# Shaping a minibinder for a lactose phosphotransferase system repressor

The target is a lactose phosphotransferase system repressor from Actinomycetes. Its site combines an arginine-rich loop and helix with a neighbouring helical surface bearing hydrophobic side chains.

Target sequence: MTAQEPPQEPSQEPPQEPPQEPQRGARATRQQRQRLIVDHVLARGDASVAELTELTGVSLMTVHRDITELADRGILRKYHGGVSAQPSTVFESSSDFRLHAHADAKGALARAALDFLSPGMSLMLDDSTTALALARLLPRVGPMTVVTNYRLITEELRAAEDIRLILVGGEYSRTHDSWIGLSALEMIRSFSADLTVVSTSAMTADMTYHQEQEIVAIKRAMREAGSVSALLMDHSKVGRSALHRLDPVSAFDHVVLTPPVDEEVLAQLRQLTDVRIAD

Starting binder, 93 residues: STREEFLEVLATLTPEELRQFRQEWREDLEDYREMLQTLRKAERQIASGEGEDEDGFTPTPENVEDARRERDQMGRDLKQDAIRFRERKRAQQ

Folding the sequences together gives this model.
């Protein structure tokens, strides 16, 4: 019998209580189970249905339902007998996939990036879900101007009265959920922002990369449009490359990473630019 | 059945308690309902001998039996959740 007693009545705590979840004992919710699946597949590149059944402790039929749902949302790629992770070295993963990946790390990066911001600044944000995590914090910083090509950042900030929001238009990309193309590039080049924040899909100790040349062009133009530039990268993107080189690490004024980072890589990065660890 | 035992506990809730329980456990109840539907579909497929579902997956009798055990565990968990919820609500009165 797994007689799960409810937690003791919550005592009033000096730190605030986390948001109240229904009392389910130790059982994982559907959302928690699906997050476990995604995290596992991201770490390994793929997983069979059998591996996921063992991982989750649910029936194979439940795993099939979960991976079908995740694949229908574009979060994983389903194949016969299993699922695989995105991204590839040639095609970047969908915005919806990236939105769910490494959410805690993206929150830490965003909080650390607040150190670069003051009220009254102009800020350029790219179409990264890491930049979205930062955008969610901006209403608390105070008045500012935000330039972005990312639909989800515009949705996040459109009701924030102290933020002047400028959308970079162009050709809509369903994969990236953002505006790209020559018109977007020309518009980005017309700005001079106080700070640009970007994230990309891969980096080594000295270079950054992206799978798609058109996205490289946009991100590079954004970096060039900022008087100061910050690269925010979670640990899963370090030690990787992709088909197109974006910019050397030394081109960014700040690099913010989440742990773990190989000490040798970190030492090499610090010879090239200011590196901060967000935790 | 485990479903009947769960429903018996739900029958002890007032309409207001039931509404709150359904709202707070919405994901769990939907997951349970979908498991019931999945099992009914799979049982029909095995009984009829008809082929694969849309993803090339064909449930085996072993897969169905595993899912039945899971359904029963889900029902037991929901029953306990409802009991703990009821006790908590009535202790707050």

The binder's second and third helices and their connecting loop face the target's Pro22 to Arg33, Val58 to Glu69, and Lys78. All structures and binding effects here are computed, not measured.

Each variant is built from and compared with the reference, the best design so far. Changes carry forward only when a variant becomes the reference.

## 1. What does E27G/D31K/N63V do?

Result: The variant ranks far worse, and the model cannot place it reliably. Binder Asp31 had salt bridges to target Arg33 and Arg65, so lysine probably brings repulsion. Glycine may also destabilize the second helix, though neither change is tested alone.

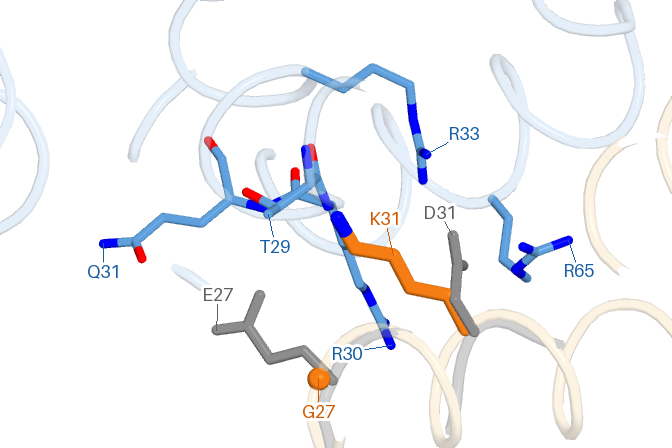
D31K and E27G, overlaid on the earlier pose near target Arg30, Arg33 and Arg65, with old side chains gray, new ones orange and target residues blue. These views use one predicted model apiece and draw its polar contacts as dashes; the discussion ignores those that don't recur across predictions.

## 2. How does A67M/E70D/R88Y fare?

Result: It is less likely to bind, by the model, and its placement is uncertain. In the reference, binder Ala67 rests against target Met61, while binder Glu70 hydrogen-bonds to target Ser59 and Thr62. Bulkier methionine and shorter aspartate may fit this patch poorly.

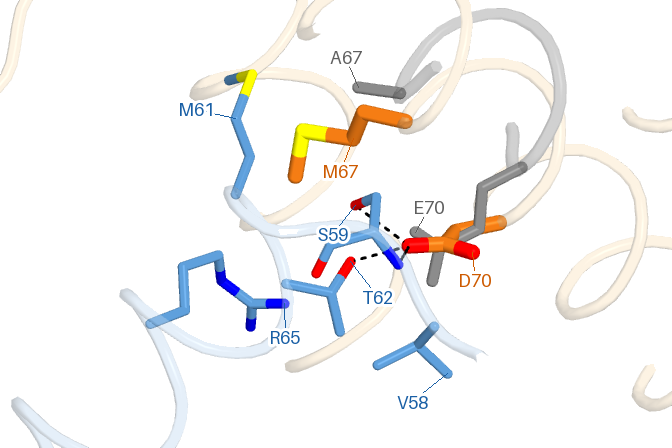
E70D and A67M beside target Ser59, Met61 and Thr62.

## 3. What follows from E27D/Q45M/N63E?

Result: The ranking is about the same. Binder residue 63 moves from target Met61 to Leu60, while binder positions 27 and 45 contribute little contact before or after. Some packing on target Pro22 and Met61 disappears elsewhere without evident cost.

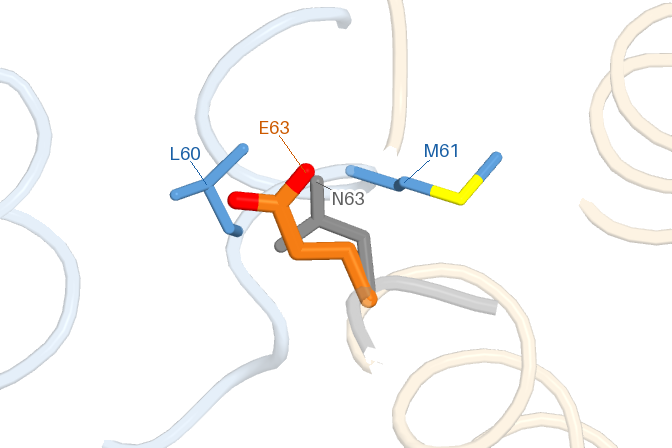
N63E beside target Leu60 and Met61.

## 4. How does E24H/T38D/M74V compare?

Result: It comes out ahead in the prediction and becomes the reference. The binder shifts, and its residue 38 trades packing on target Met61 for a salt bridge to Arg65. Binder His24 lies against target Pro22, replacing a backbone hydrogen bond to Arg24, and binder Val74 gains contact with target Arg27. Either charge pairing or added packing could be responsible.

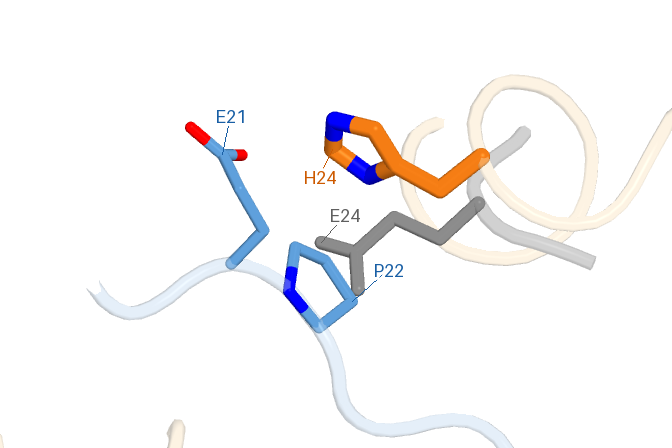
E24H near target Glu21 and Pro22.

## 5. What happens with E27D/L39I/R88Q?

Result: This variant ranks better and is the new reference. Its changed residues explain little: binder positions 27 and 88 give up packing on target Gln31 and Gln20, and binder residue 39 still only grazes target Met61. The benefit may be indirect, as binder Asp28 gains a salt bridge to target Arg27 in a shifted pose.

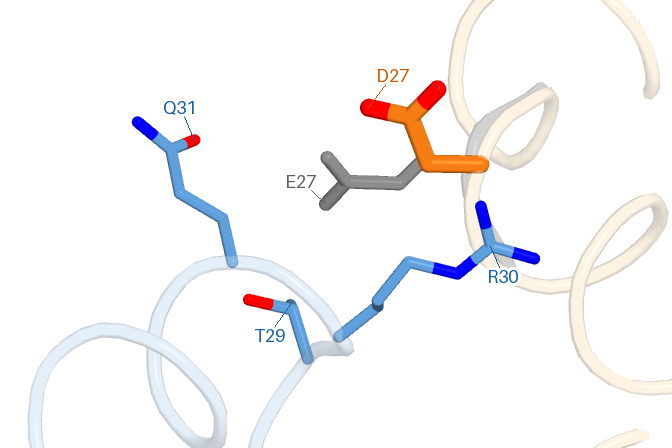
E27D near target Thr29, Arg30 and Gln31.

## 6. Where does E70D/L78I/D81S land?

Result: It is predicted to bind more weakly. Binder Asp70 keeps glutamate's contacts, but the pose moves and packing on target Pro22 and Arg24 is lost. Binder Ser81 also lacks aspartate's salt bridge to target Arg27 and hydrogen bond to the Gly25 backbone. A looser hold on this loop is a plausible cause.

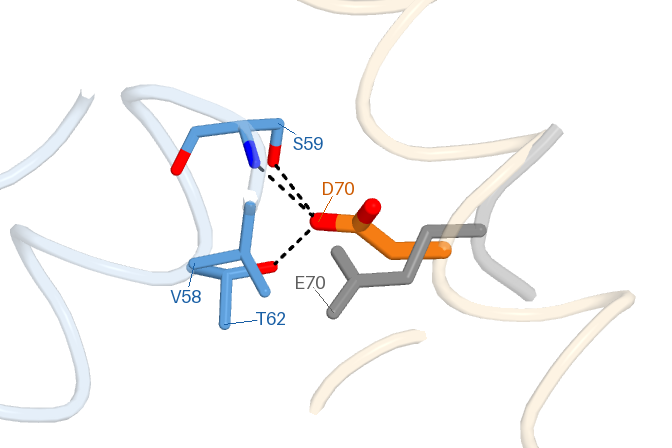
E70D beside target Val58, Ser59 and Thr62, with the old binder overlaid on the new pose.

## 7. What is the effect of D55T/D77T/L78F?

Result: The design ranks worse. Binder Asp55 and Asp77 had paired with target Lys78 and Arg27, respectively, and neutral threonine replaces neither salt bridge. Binder Asp28 also lets go of target Arg27, pointing to lost charge pairing as the cost.

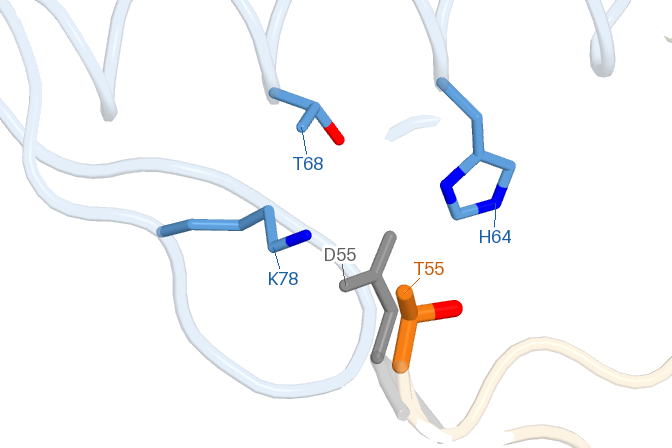
D55T near target His64, Thr68 and Lys78.

## 8. How does H24E/R84W perform?

Result: It comes out behind in the prediction. Binder Glu24 loses histidine's packing on target Pro22 and backbone hydrogen bond to Arg24. Binder Trp84 reaches that proline, but the binder's Trp25 and Phe85 leave it, so the large ring may displace useful contacts.

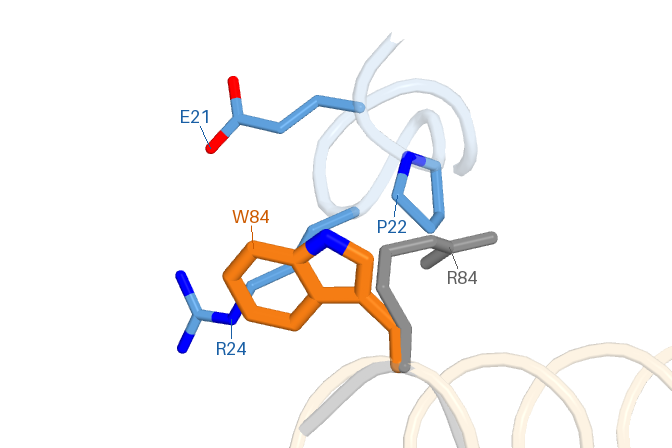
R84W near target Glu21, Pro22 and Arg24, with the old binder overlaid on the new pose.

## 9. What comes of D31E/E34R/R84Y?

Result: Weaker binding is predicted. Binder Arg34 pairs with target Glu69 but sacrifices glutamate's salt bridges to Arg30 and Arg65, probably a poor exchange on so positive a surface. As the pose shifts, binder Glu31 bridges target Arg27 instead of Arg65, and binder Tyr84 replaces His24 against target Pro22.

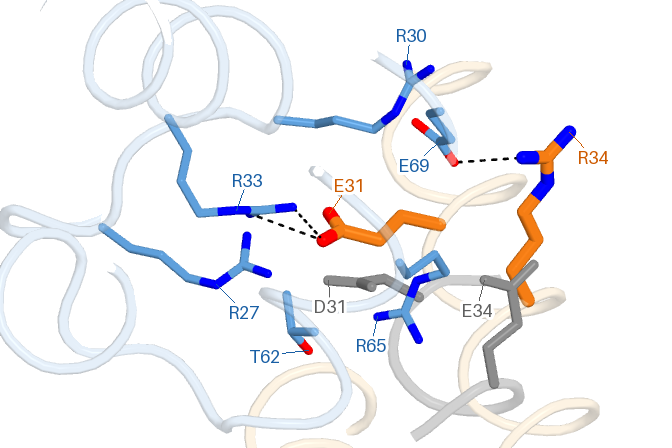
D31E and E34R among target Arg27, Arg30, Arg33, Arg65 and Glu69.

## 10. How does M35Y/D55W/A67Q rank?

Result: It ranks worse. Binder Tyr35 and Gln67 add hydrogen bonds to target Thr62, while binder residue 55 swaps its salt bridge to target Lys78 for packing on His64. The lost charge pair, or crowding where alanine sat, may outweigh those additions.

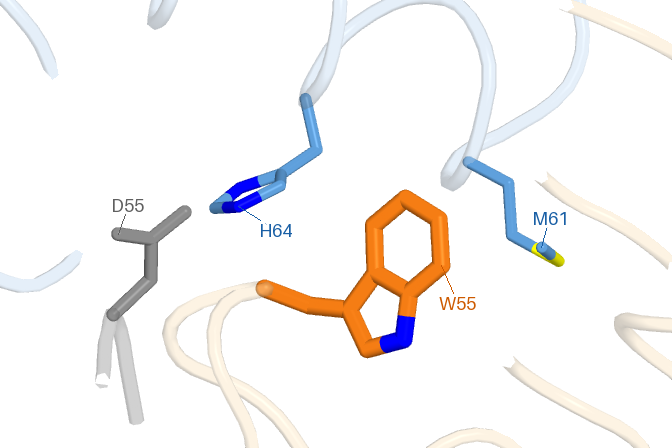
D55W near target Met61 and His64, with the old binder overlaid on the new pose.

## 11. What does D53Y/N63Q bring?

Result: The variant is predicted to bind more tightly and becomes the reference. In the binder's loop, Tyr53 meets target His64, where aspartate had no lasting contact. Binder residue 63 moves from target Met61 to Leu60, and binder Asp38 and Pro59 settle against that methionine. Broader packing plausibly outweighs the salt bridges to target Arg65 lost by binder Asp31 and Glu34.

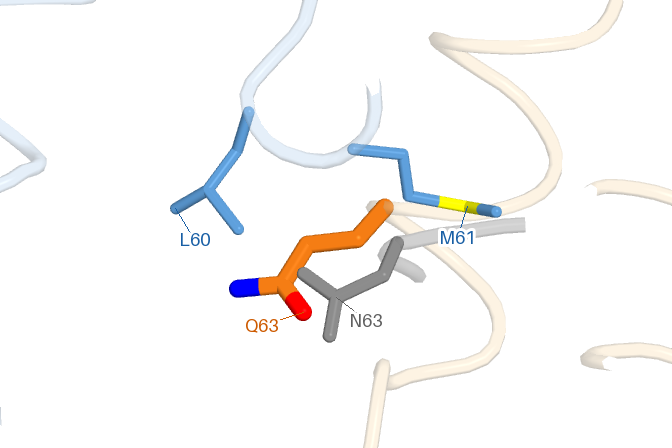
N63Q beside target Leu60 and Met61.

## 12. How does D31Q/A42W/D66Q fare?

Result: It falls far behind in the prediction. Neutral Gln31 on the binder loses the salt bridge to target Arg33. Binder Trp42 touches target Met61 as alanine did, but the pose shifts and binder Phe57 and Pro59 leave that methionine. Lost charge and excess bulk may both contribute.

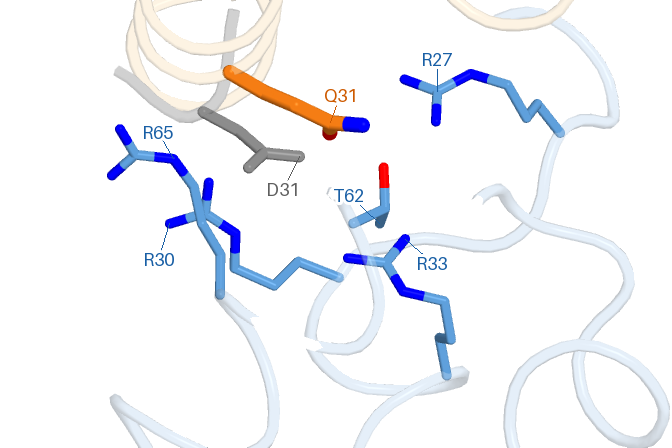
D31Q among target Arg27, Arg30, Arg33 and Arg65.

## 13. What happens with F57V/P59V?

Result: By the model, binding is far less likely. Binder Phe57 had spanned target Leu60, Met61 and His64, whereas valine reaches only the histidine. Binder Val59 merely brushes target Met61, and binder Tyr53 loses its contact too. The valines apparently cannot reproduce the ring's coverage or the loop shape that proline supports.

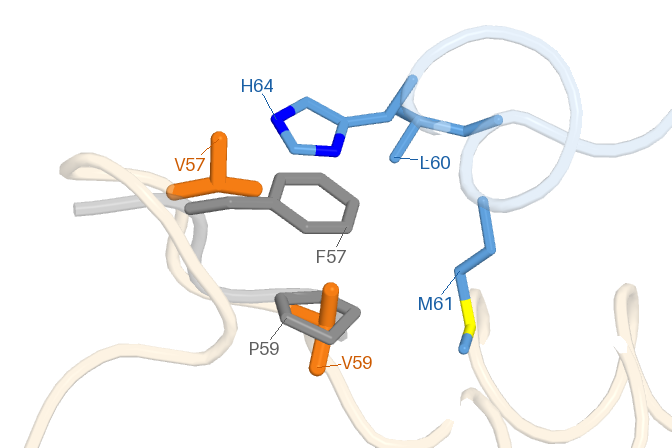
F57V and P59V beside target Leu60, Met61 and His64.

## 14. How does E30Y/D77Y/D81E compare?

Result: The prediction is roughly level. Binder positions 77 and 81 lose their salt bridges to target Arg27. However, binder Tyr77 lies against target Gly25 and Arg27, binder Glu81 against target Arg24, and binder Tyr30 against target Arg30. This packing may offset the missing charge pairs.

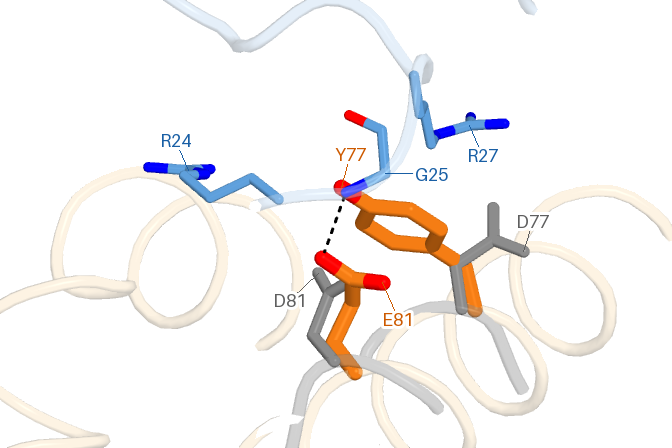
D81E and D77Y near target Arg24, Gly25 and Arg27.

## 15. What follows from D38Q/F57S/D81W?

Result: The variant ranks far worse. In a shifted pose, binder Ser57 and Trp81 make no lasting contact, giving up the target's Met61 patch and its Gly25 and Arg27, respectively. Binder Gln38 retains packing but loses the salt bridge to target Arg65. These losses cannot be weighed separately.

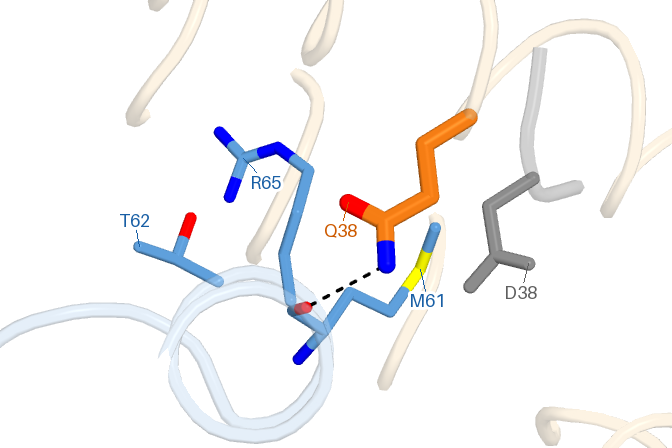
D38Q beside target Met61, Thr62 and Arg65.

## 16. What does D66V/E70K/R84G do?

Result: Much weaker binding is predicted. Binder Glu70 had accepted hydrogen bonds from target Ser59 and Thr62. Lysine, a donor, turns to the target's Gly57 backbone instead. That mismatch may drive the accompanying shift, which takes binder Gln63, Val64 and Ala67 off the target's Leu60 and Met61.

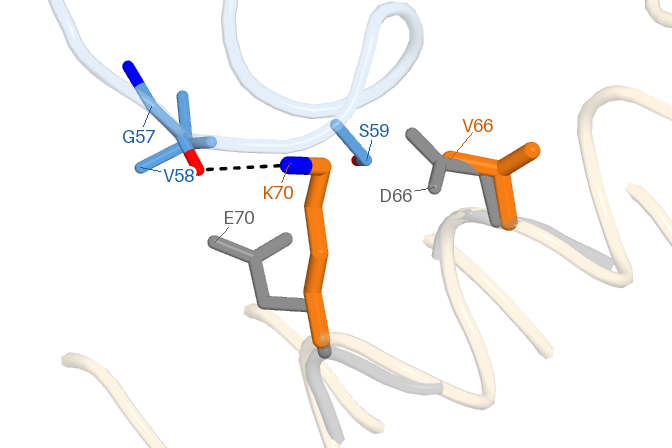
E70K and D66V near target Gly57, Val58 and Ser59, with the old binder overlaid on the new pose.

## 17. Where does H24D/D31E/I39L land?

Result: It ranks about even with the reference. Binder Asp24 preserves histidine's contacts, suggesting that a ring is unnecessary there. Binder Glu31 keeps the salt bridge to target Arg33, and binder Leu39 gains contact with target Met61 as binder Val64 loses it.

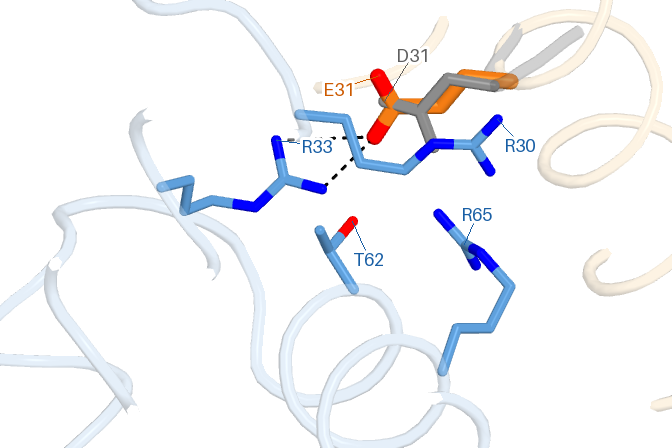
D31E near target Arg30, Arg33 and Arg65.

## Which design ranks highest?

Variant 11 is the overall best, ranking far better than the start, with a confidently predicted interface. It carries E24H/E27D/T38D/L39I/D53Y/N63Q/M74V/R88Q.

Final sequence: STREEFLEVLATLTPEELRQFRQHWRDDLEDYREMLQDIRKAERQIASGEGEYEDGFTPTPEQVEDARRERDQVGRDLKQDAIRFREQKRAQQ

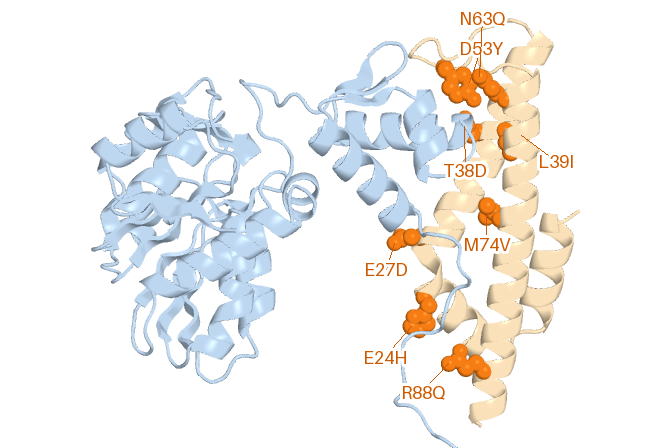
The final complex, with the target pale blue, the binder pale orange and side chains that differ from the start as orange spheres.

## What does this target want from a binder?

Because changes come in groups, each preference is an inference. The predictions favor acidic side chains facing the target's positive charges: binder Asp28, Asp31, Glu34, Asp38, Asp77 and Asp81 meet its arginines, and binder Asp55 meets its Lys78. Glutamate at binder position 31 or 81, and tyrosine at 77, are tolerated in some combinations.

They also favor broad packing over target Leu60, Met61 and His64, supplied by the binder's Tyr53, Phe57 and Pro59 rings, Gln63, and small Ala42 and Ala67. Binder Glu70 provides a hydrogen-bond acceptor for target Ser59 and Thr62, while binder His24, Trp25 and Phe85 gather around target Pro22.

In the binder, the predictions argue against positive charge at 31, 34 or 70, neutral replacements at 31 or 55, a smaller side chain at 57, and added bulk at 42 or 67.